# Reading a minibinder's interface with sigma-24, swap by swap

Our target is the RNA polymerase subunit sigma-24 from Gammaproteobacteria.

Target sequence: MYPLFFSRSQARTFDQLVKPHLRGLYRFAHRLTGNPADAEDLVQDVMLKLYPRTRELEAVQDLRPWLNRVLYRQFVDRDRKGKRRQEQSVTDTGDIENHQAFLDRYPGEGLGPLADMERGRAGRMVQEALAELPPDQRALLIMYDVEGWEQQAIAEVLEVAPGTIKSRLHRCRQKLREQLARRMEP

Starting binder sequence: PKPDDDGPGADERARERAAEIFEEIYRRSGGNPPRLLDLFAEFAQELRREYAKRDRARILLHLIELLRPYMSGALKQFLEVYQLKAQEALAER

Every structure and outcome here is a computed prediction, with no measurement behind it.

## Mutant 1

We take the starting binder as our reference and swap Asn32 to Tyr in a loop, Asp38 to Ile in helix 2, and Tyr82 to Val in helix 4. Predicted affinity falls sharply.

In the reference, Tyr82 rests against the target's Met184, while Asn32 and Asp38 only graze the surface. The mutant cannot be placed reliably, so we have no new contacts to inspect. Valine may be too short to replace the ring, but any of these swaps could contribute.

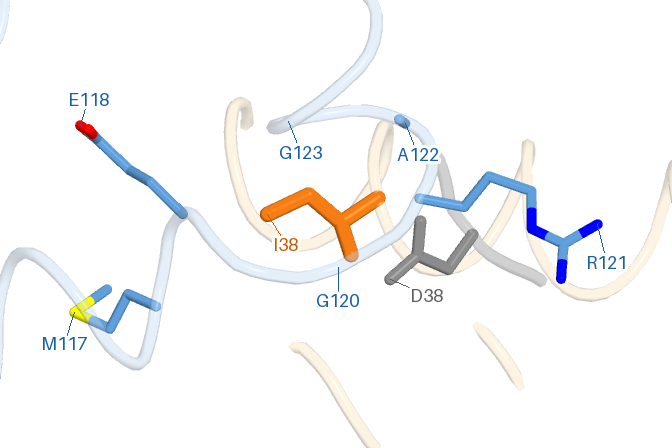
Asp38 to Ile, with the old side chain gray, the new one orange, and target residues including Gly120, Arg121 and Ala122 blue. The close-ups each come from a single predicted structure, whose polar contacts are dashed; only those that persist from model to model count as bonds in the text.

## Mutant 2

Next come Gln77 to Ile and Lys85 to Tyr, both in helix 4. Predicted binding is weaker.

Gln77 lies against the target's Arg173 and Leu176 and hydrogen-bonds to Arg177, whereas Lys85 makes only glancing contact. Isoleucine's side chain cannot form that hydrogen bond. This is a possible cost, though the mutant's placement is too uncertain to tell.

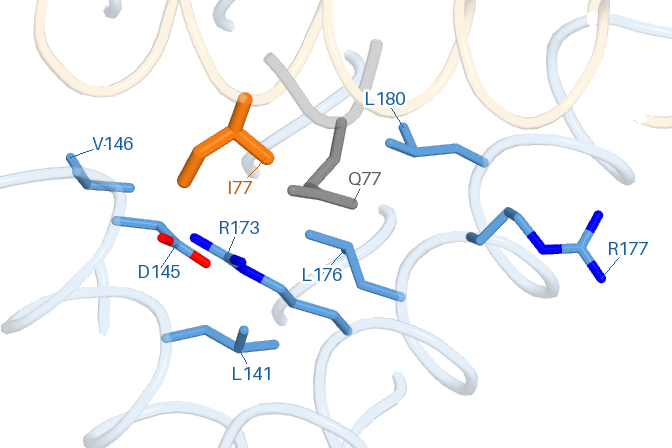
Gln77 to Ile beside the target's Arg173, Leu176 and Arg177.

## Mutant 3

Staying in helix 4, we have Leu75 to His and Val81 to Asp. The pair is predicted to destabilize the complex severely.

Leu75 normally touches the target's Met117, and Val81 nestles among Arg177, Leu180, Ala181 and Met184. No dependable binding arrangement emerges after the swaps. Burying polar groups costs them their contact with water, so a charged aspartate in this largely hydrophobic patch is a likely liability.

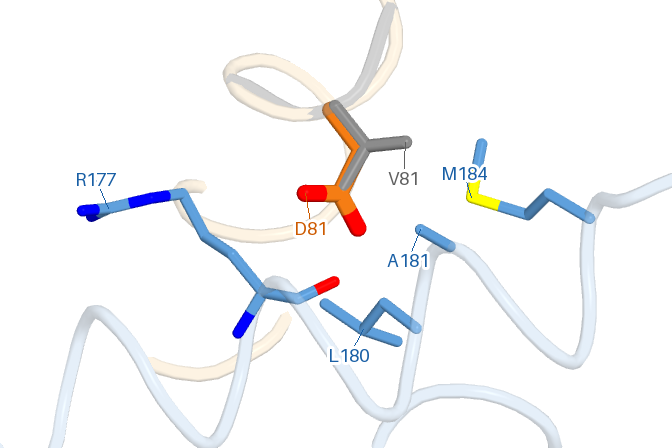
Val81 to Asp, overlaid on the reference pose, among the target's Arg177, Leu180, Ala181 and Met184.

## Mutant 4

Now take Asp38 to Asn, with Gly73 to Ser in the loop before helix 4. Predicted affinity decreases.

The reference has a hydrogen bond between the backbones of Gly73 and the target's Asp145, while the mutant has no trustworthy pose. Glycine allows backbone shapes that other residues resist, so serine might strain this loop. We cannot judge the asparagine separately.

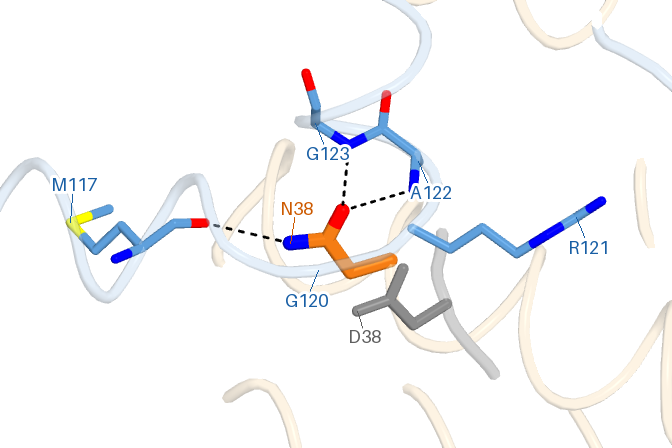
Asp38 to Asn near the target's Met117 and Gly120 through Gly123.

## Mutant 5

Here we swap Gln45 to Lys in helix 2 and Ala74 to Ile at the start of helix 4. Predicted affinity rises, and this mutant becomes the reference.

Alanine hardly reaches the target, but isoleucine fits against its Val126, Asp145, Val146 and Leu176. The hydrogen bond to Asp145's backbone also shifts from binder Gly73 to Ile74. Position 45 has no persistent contact before or after, so better hydrophobic filling at 74 is the likelier explanation, although neither swap is tested alone.

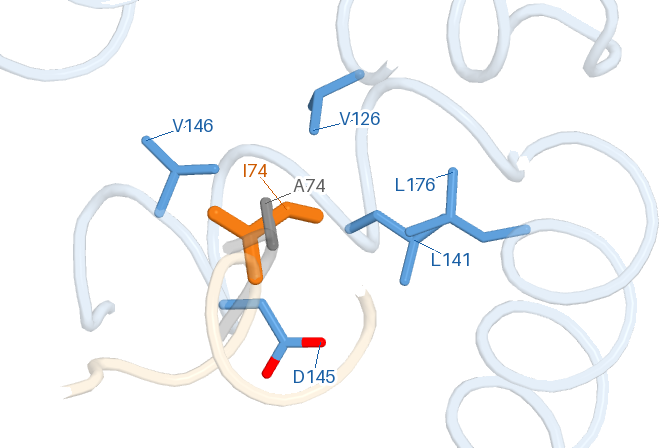
Ala74 to Ile with the target's Val126, Asp145, Val146 and Leu176.

## Mutant 6

Asp38 to Asn appears again, this time with Gln77 to Asp. The mutant is predicted to bind more tightly, and we carry both swaps forward.

In the current reference, Asp38 hydrogen-bonds to the backbone of target Ala122. Asparagine, which both donates and accepts hydrogen bonds, extends this to the backbones of Asp116, Met117, Arg121 and Gly123. Nearby, binder Ala41 and Glu42 come into contact with the target.

Meanwhile, Asp77 forms salt bridges with the target's Arg173 and Arg177. Together, these gains seem to outweigh its proximity to the negative Asp145 and some lost contacts at binder Ile74. Notice how differently Asn38 fares here and in mutant 4, with another partner and background.

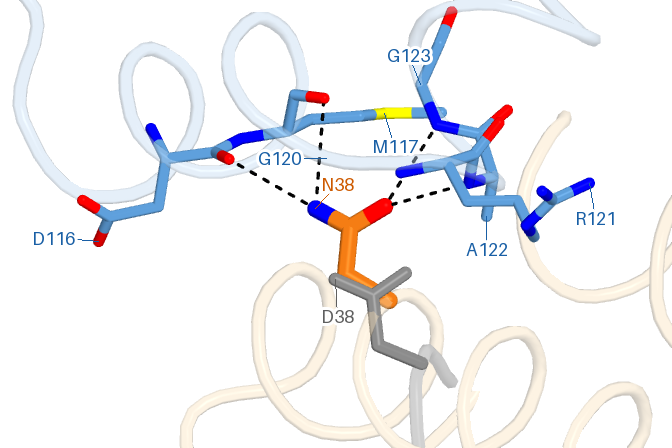
Asp38 to Asn alongside the target's Asp116, Met117 and Gly120 through Gly123.

## Mutant 7

Consider Leu60 to Tyr in helix 3, together with Leu75 to Ile. Predicted binding is much weaker.

Tyrosine makes fuller contact with the target's Pro186, but isoleucine nearly loses Met117. Binder Asn38 also loses its bond to the backbone of target Arg121. Isoleucine branches closer to the backbone than leucine does, so shape may matter at 75, though the bulkier tyrosine could also disturb the fit.

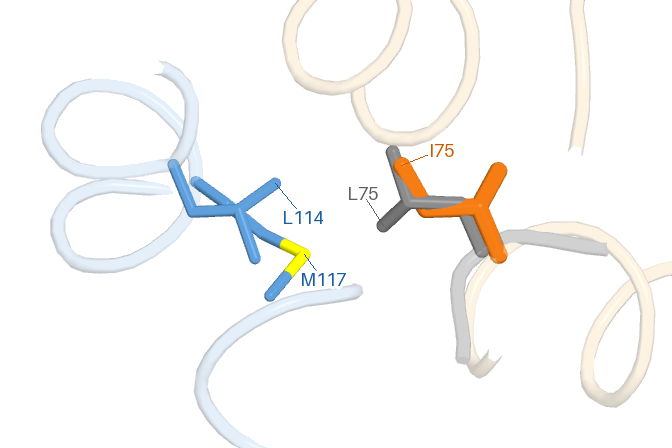
Leu75 to Ile next to the target's Leu114 and Met117.

## Mutant 8

This mutant combines Arg48 to Ile in helix 2 with Asp77 to Leu. Predicted affinity is essentially unchanged, so we keep the reference.

Ile48 still touches the target's Glu185 but gives up arginine's salt bridge and hydrogen bond. Leu77 likewise gives up salt bridges, lying instead against the target's Arg173, Leu176 and Arg177. Arginine has a hydrocarbon stem that a nonpolar neighbor can use. That packing, plus relief from repulsion by target Asp145, may balance the losses.

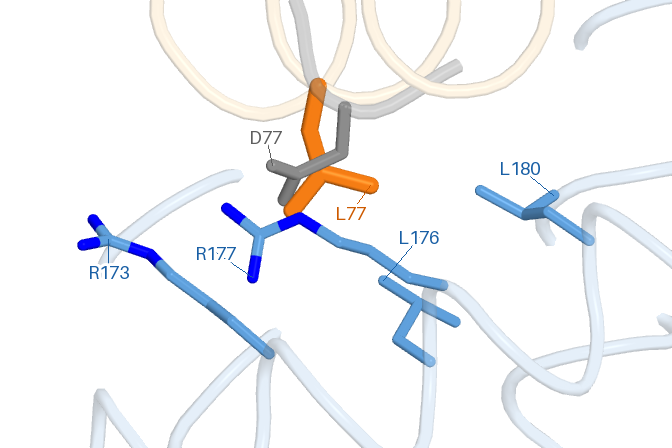
Asp77 to Leu among the target's Arg173, Leu176, Arg177 and Leu180.

## Mutant 9

Within helix 2, we swap Asn38 to Ser and Ala41 to His. Predicted affinity decreases steeply.

Serine only brushes the target's Met117 and Ala122, and asparagine's hydrogen-bond network is gone. Histidine keeps alanine's contacts with target Arg121 and Ala122. Serine is probably too short to span this stretch of backbone, and the larger histidine may add crowding.

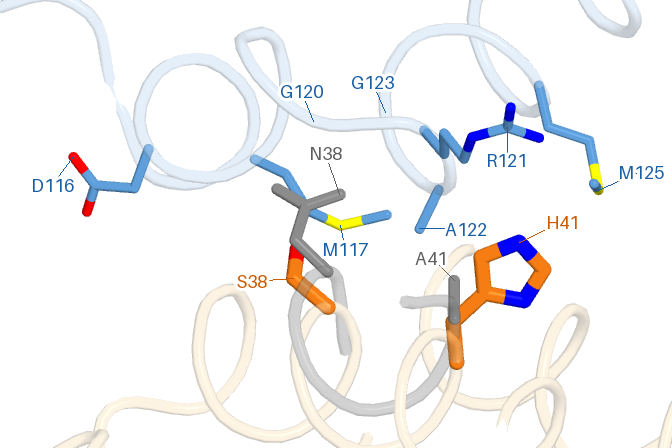
Asn38 to Ser and Ala41 to His, with target residues including Met117, Arg121 and Ala122.

## Mutant 10

Now we pair Arg56 to Ile in helix 3 with Leu75 to Phe. This binder is predicted to bind far more weakly.

Arg56 touches the target's Pro186 and hydrogen-bonds to its backbone, whereas isoleucine makes no lasting contact. Binder Arg48 also loses its bond to the backbone of target Glu185. Phenylalanine still meets Met117. A loosened hold on the end of the target chain could explain the result, but we cannot clear the larger ring at 75.

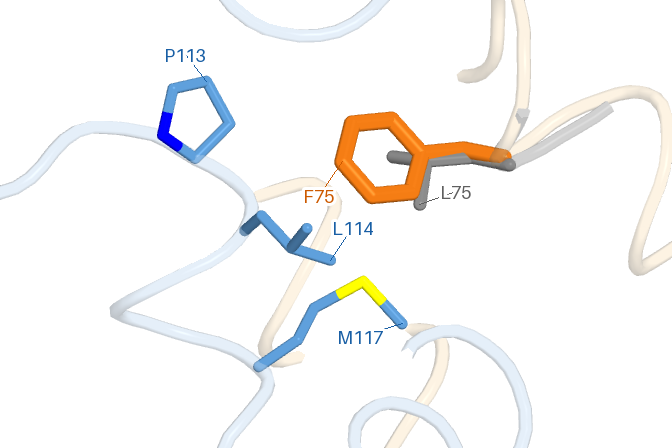
Leu75 to Phe beside the target's Pro113, Leu114 and Met117.

## Mutant 11

The swaps here are Asn38 to Asp and Arg56 to Tyr. They are predicted to destabilize the complex greatly.

Aspartate keeps the bond to the backbone of target Ala122 but, lacking the amide's donor group, loses the rest of the network. Tyr56 fails to maintain contact with target Pro186, and binder Ala41 and Glu42 lose packing too. Separate anchors appear to weaken together, so we cannot apportion the cost.

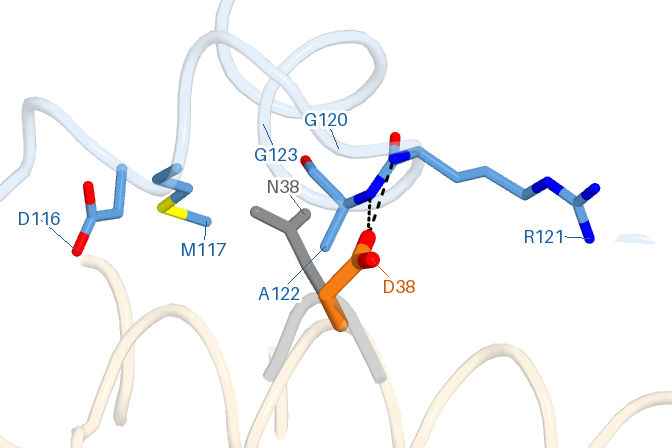
Asn38 to Asp near the target's Asp116, Met117 and Gly120 through Gly123.

## Mutant 12

We turn to Lys45 to Gln, Ala57 to Leu in helix 3, and Tyr82 to Phe. Predicted affinity increases, and all three swaps enter the reference.

By this stage, Lys45 lies against the target's Arg121, placing positive charges together. Restoring glutamine keeps the contact without that repulsion. Leu57 reaches target Pro186, where alanine has no steady contact, and binder Ala86 joins it. Phe82 retains packing against Met184 and Pro186 while giving up tyrosine's hydrogen bond to the backbone of Glu185. Charge relief and a snugger nonpolar setting for the proline may both help.

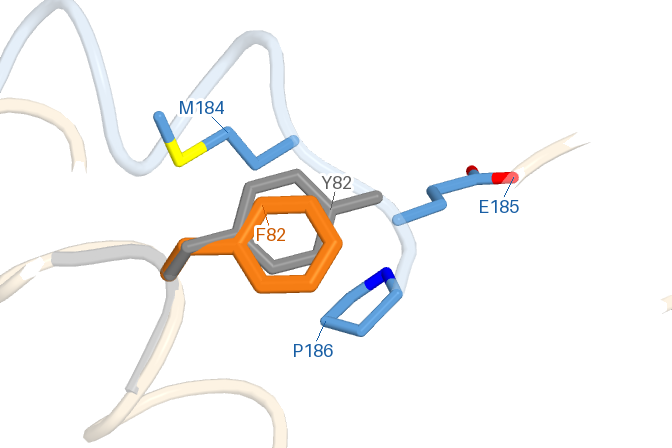
Tyr82 to Phe with the target's Met184, Glu185 and Pro186.

## Mutant 13

Next are Ala41 to Trp and Asp77 to Trp. Predicted affinity falls.

Trp41 adds contact with the target's Met125, and Trp77 lies against Arg173 and Arg177. However, aspartate's salt bridges disappear, as do the hydrogen bonds from binder Asn38 to target Arg121 and from binder Ile74 to target Asp145. The large rings may gain surface contact at the expense of well-aligned polar interactions.

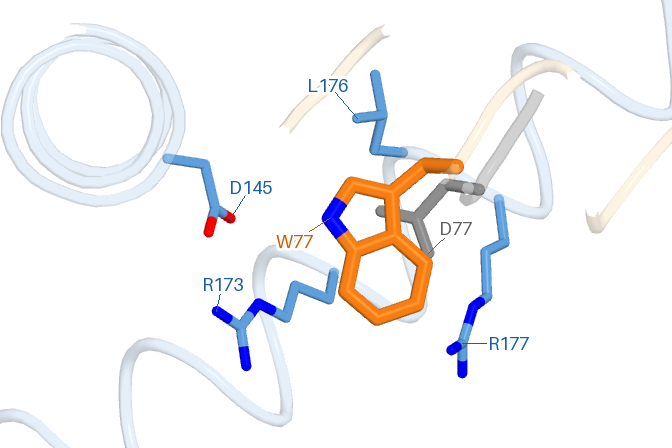
Asp77 to Trp among the target's Asp145, Arg173, Leu176 and Arg177.

## Mutant 14

Along helix 4, we swap Val81 to Gln and Ala86 to Leu. The mutant is predicted to bind more weakly.

Glutamine keeps most of valine's target neighbors but loses Ala181, and it brings a polar amide into a largely nonpolar patch. Leu86 touches target Pro186 just as alanine does, while binder Phe82 loses that contact. Either a poorer match at 81 or crowding from 86 could be responsible.

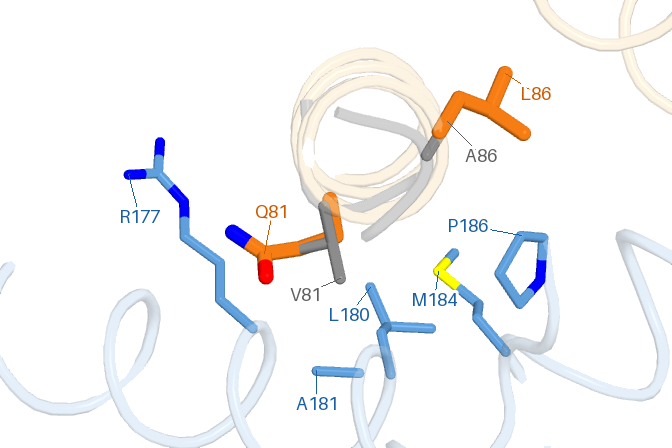
Val81 to Gln and Ala86 to Leu beside the target's Arg177, Leu180, Ala181, Met184 and Pro186.

## Mutant 15

Here we combine Arg35 to His in helix 2, Gly73 to Asn, and Ile74 to Ser. Predicted binding is far weaker.

In the reference, Arg35 forms a salt bridge with the target's Asp116, and Ile74 sits against Val126, Asp145 and Leu176. The mutant's position on the target is unresolved, so we must reason from chemistry. Mostly neutral histidine is a poor salt-bridge partner, small polar serine cannot supply isoleucine's packing, and replacing glycine may constrain the loop.

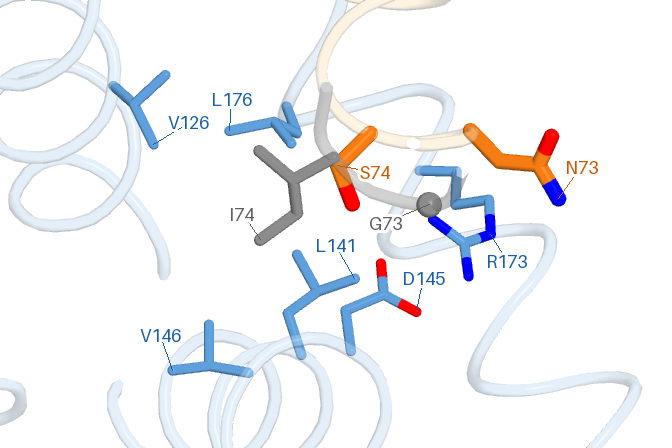
Ile74 to Ser and Gly73 to Asn, overlaid on the reference pose, near the target's Val126, Asp145, Arg173 and Leu176.

## What the predictions favor

The best design overall is mutant 12, with a confidently modelled interface and much stronger predicted binding than the start. It carries Asp38 to Asn, Ala57 to Leu, Ala74 to Ile, Gln77 to Asp and Tyr82 to Phe.

Final binder sequence: PKPDDDGPGADERARERAAEIFEEIYRRSGGNPPRLLNLFAEFAQELRREYAKRDRLRILLHLIELLRPYMSGILKDFLEVFQLKAQEALAER

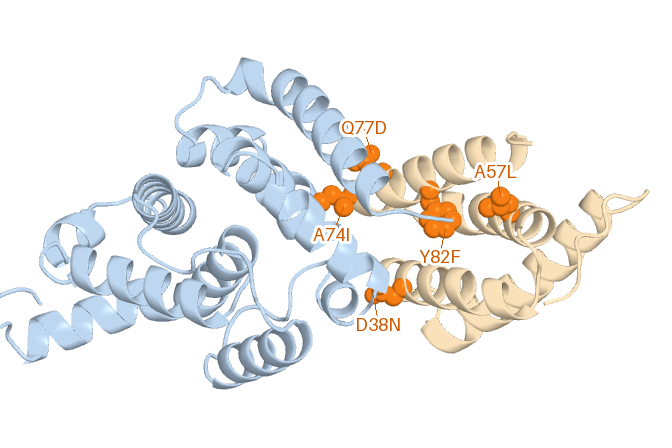
The whole final complex, with the target pale blue, the binder pale orange, and side chains that differ from the start as orange spheres.

So what does this target want? Because the swaps come in groups, each preference remains an inference. Along binder helix 4, the predictions favor a fitted hydrophobic face: Ile74 against the target's Val126 and Leu176, Leu75 against Met117, and Val81 and the unvaried Phe78 against Leu180 and Met184. Binder Phe82 and Leu57 extend that face to target Pro186. Position 77 seems more flexible, with aspartate pairing with the target's arginines and leucine a plausible alternative.

Around this face, the predictions favor specific polar partners. Binder Asn38 offers an amide to the target backbone between Asp116 and Gly123, Arg35 pairs with Asp116, and Arg56 holds the backbone of Pro186. Arg48 appears more replaceable, and a neutral residue at 45 seems to suit the neighboring target Arg121.

The predictions lean against polar replacements at binder positions 74, 75 and 81, reshaping Leu75, replacing Gly73, adding bulky rings at 41 and 77, and giving up the hydrogen bonds of Asn38 and Arg56.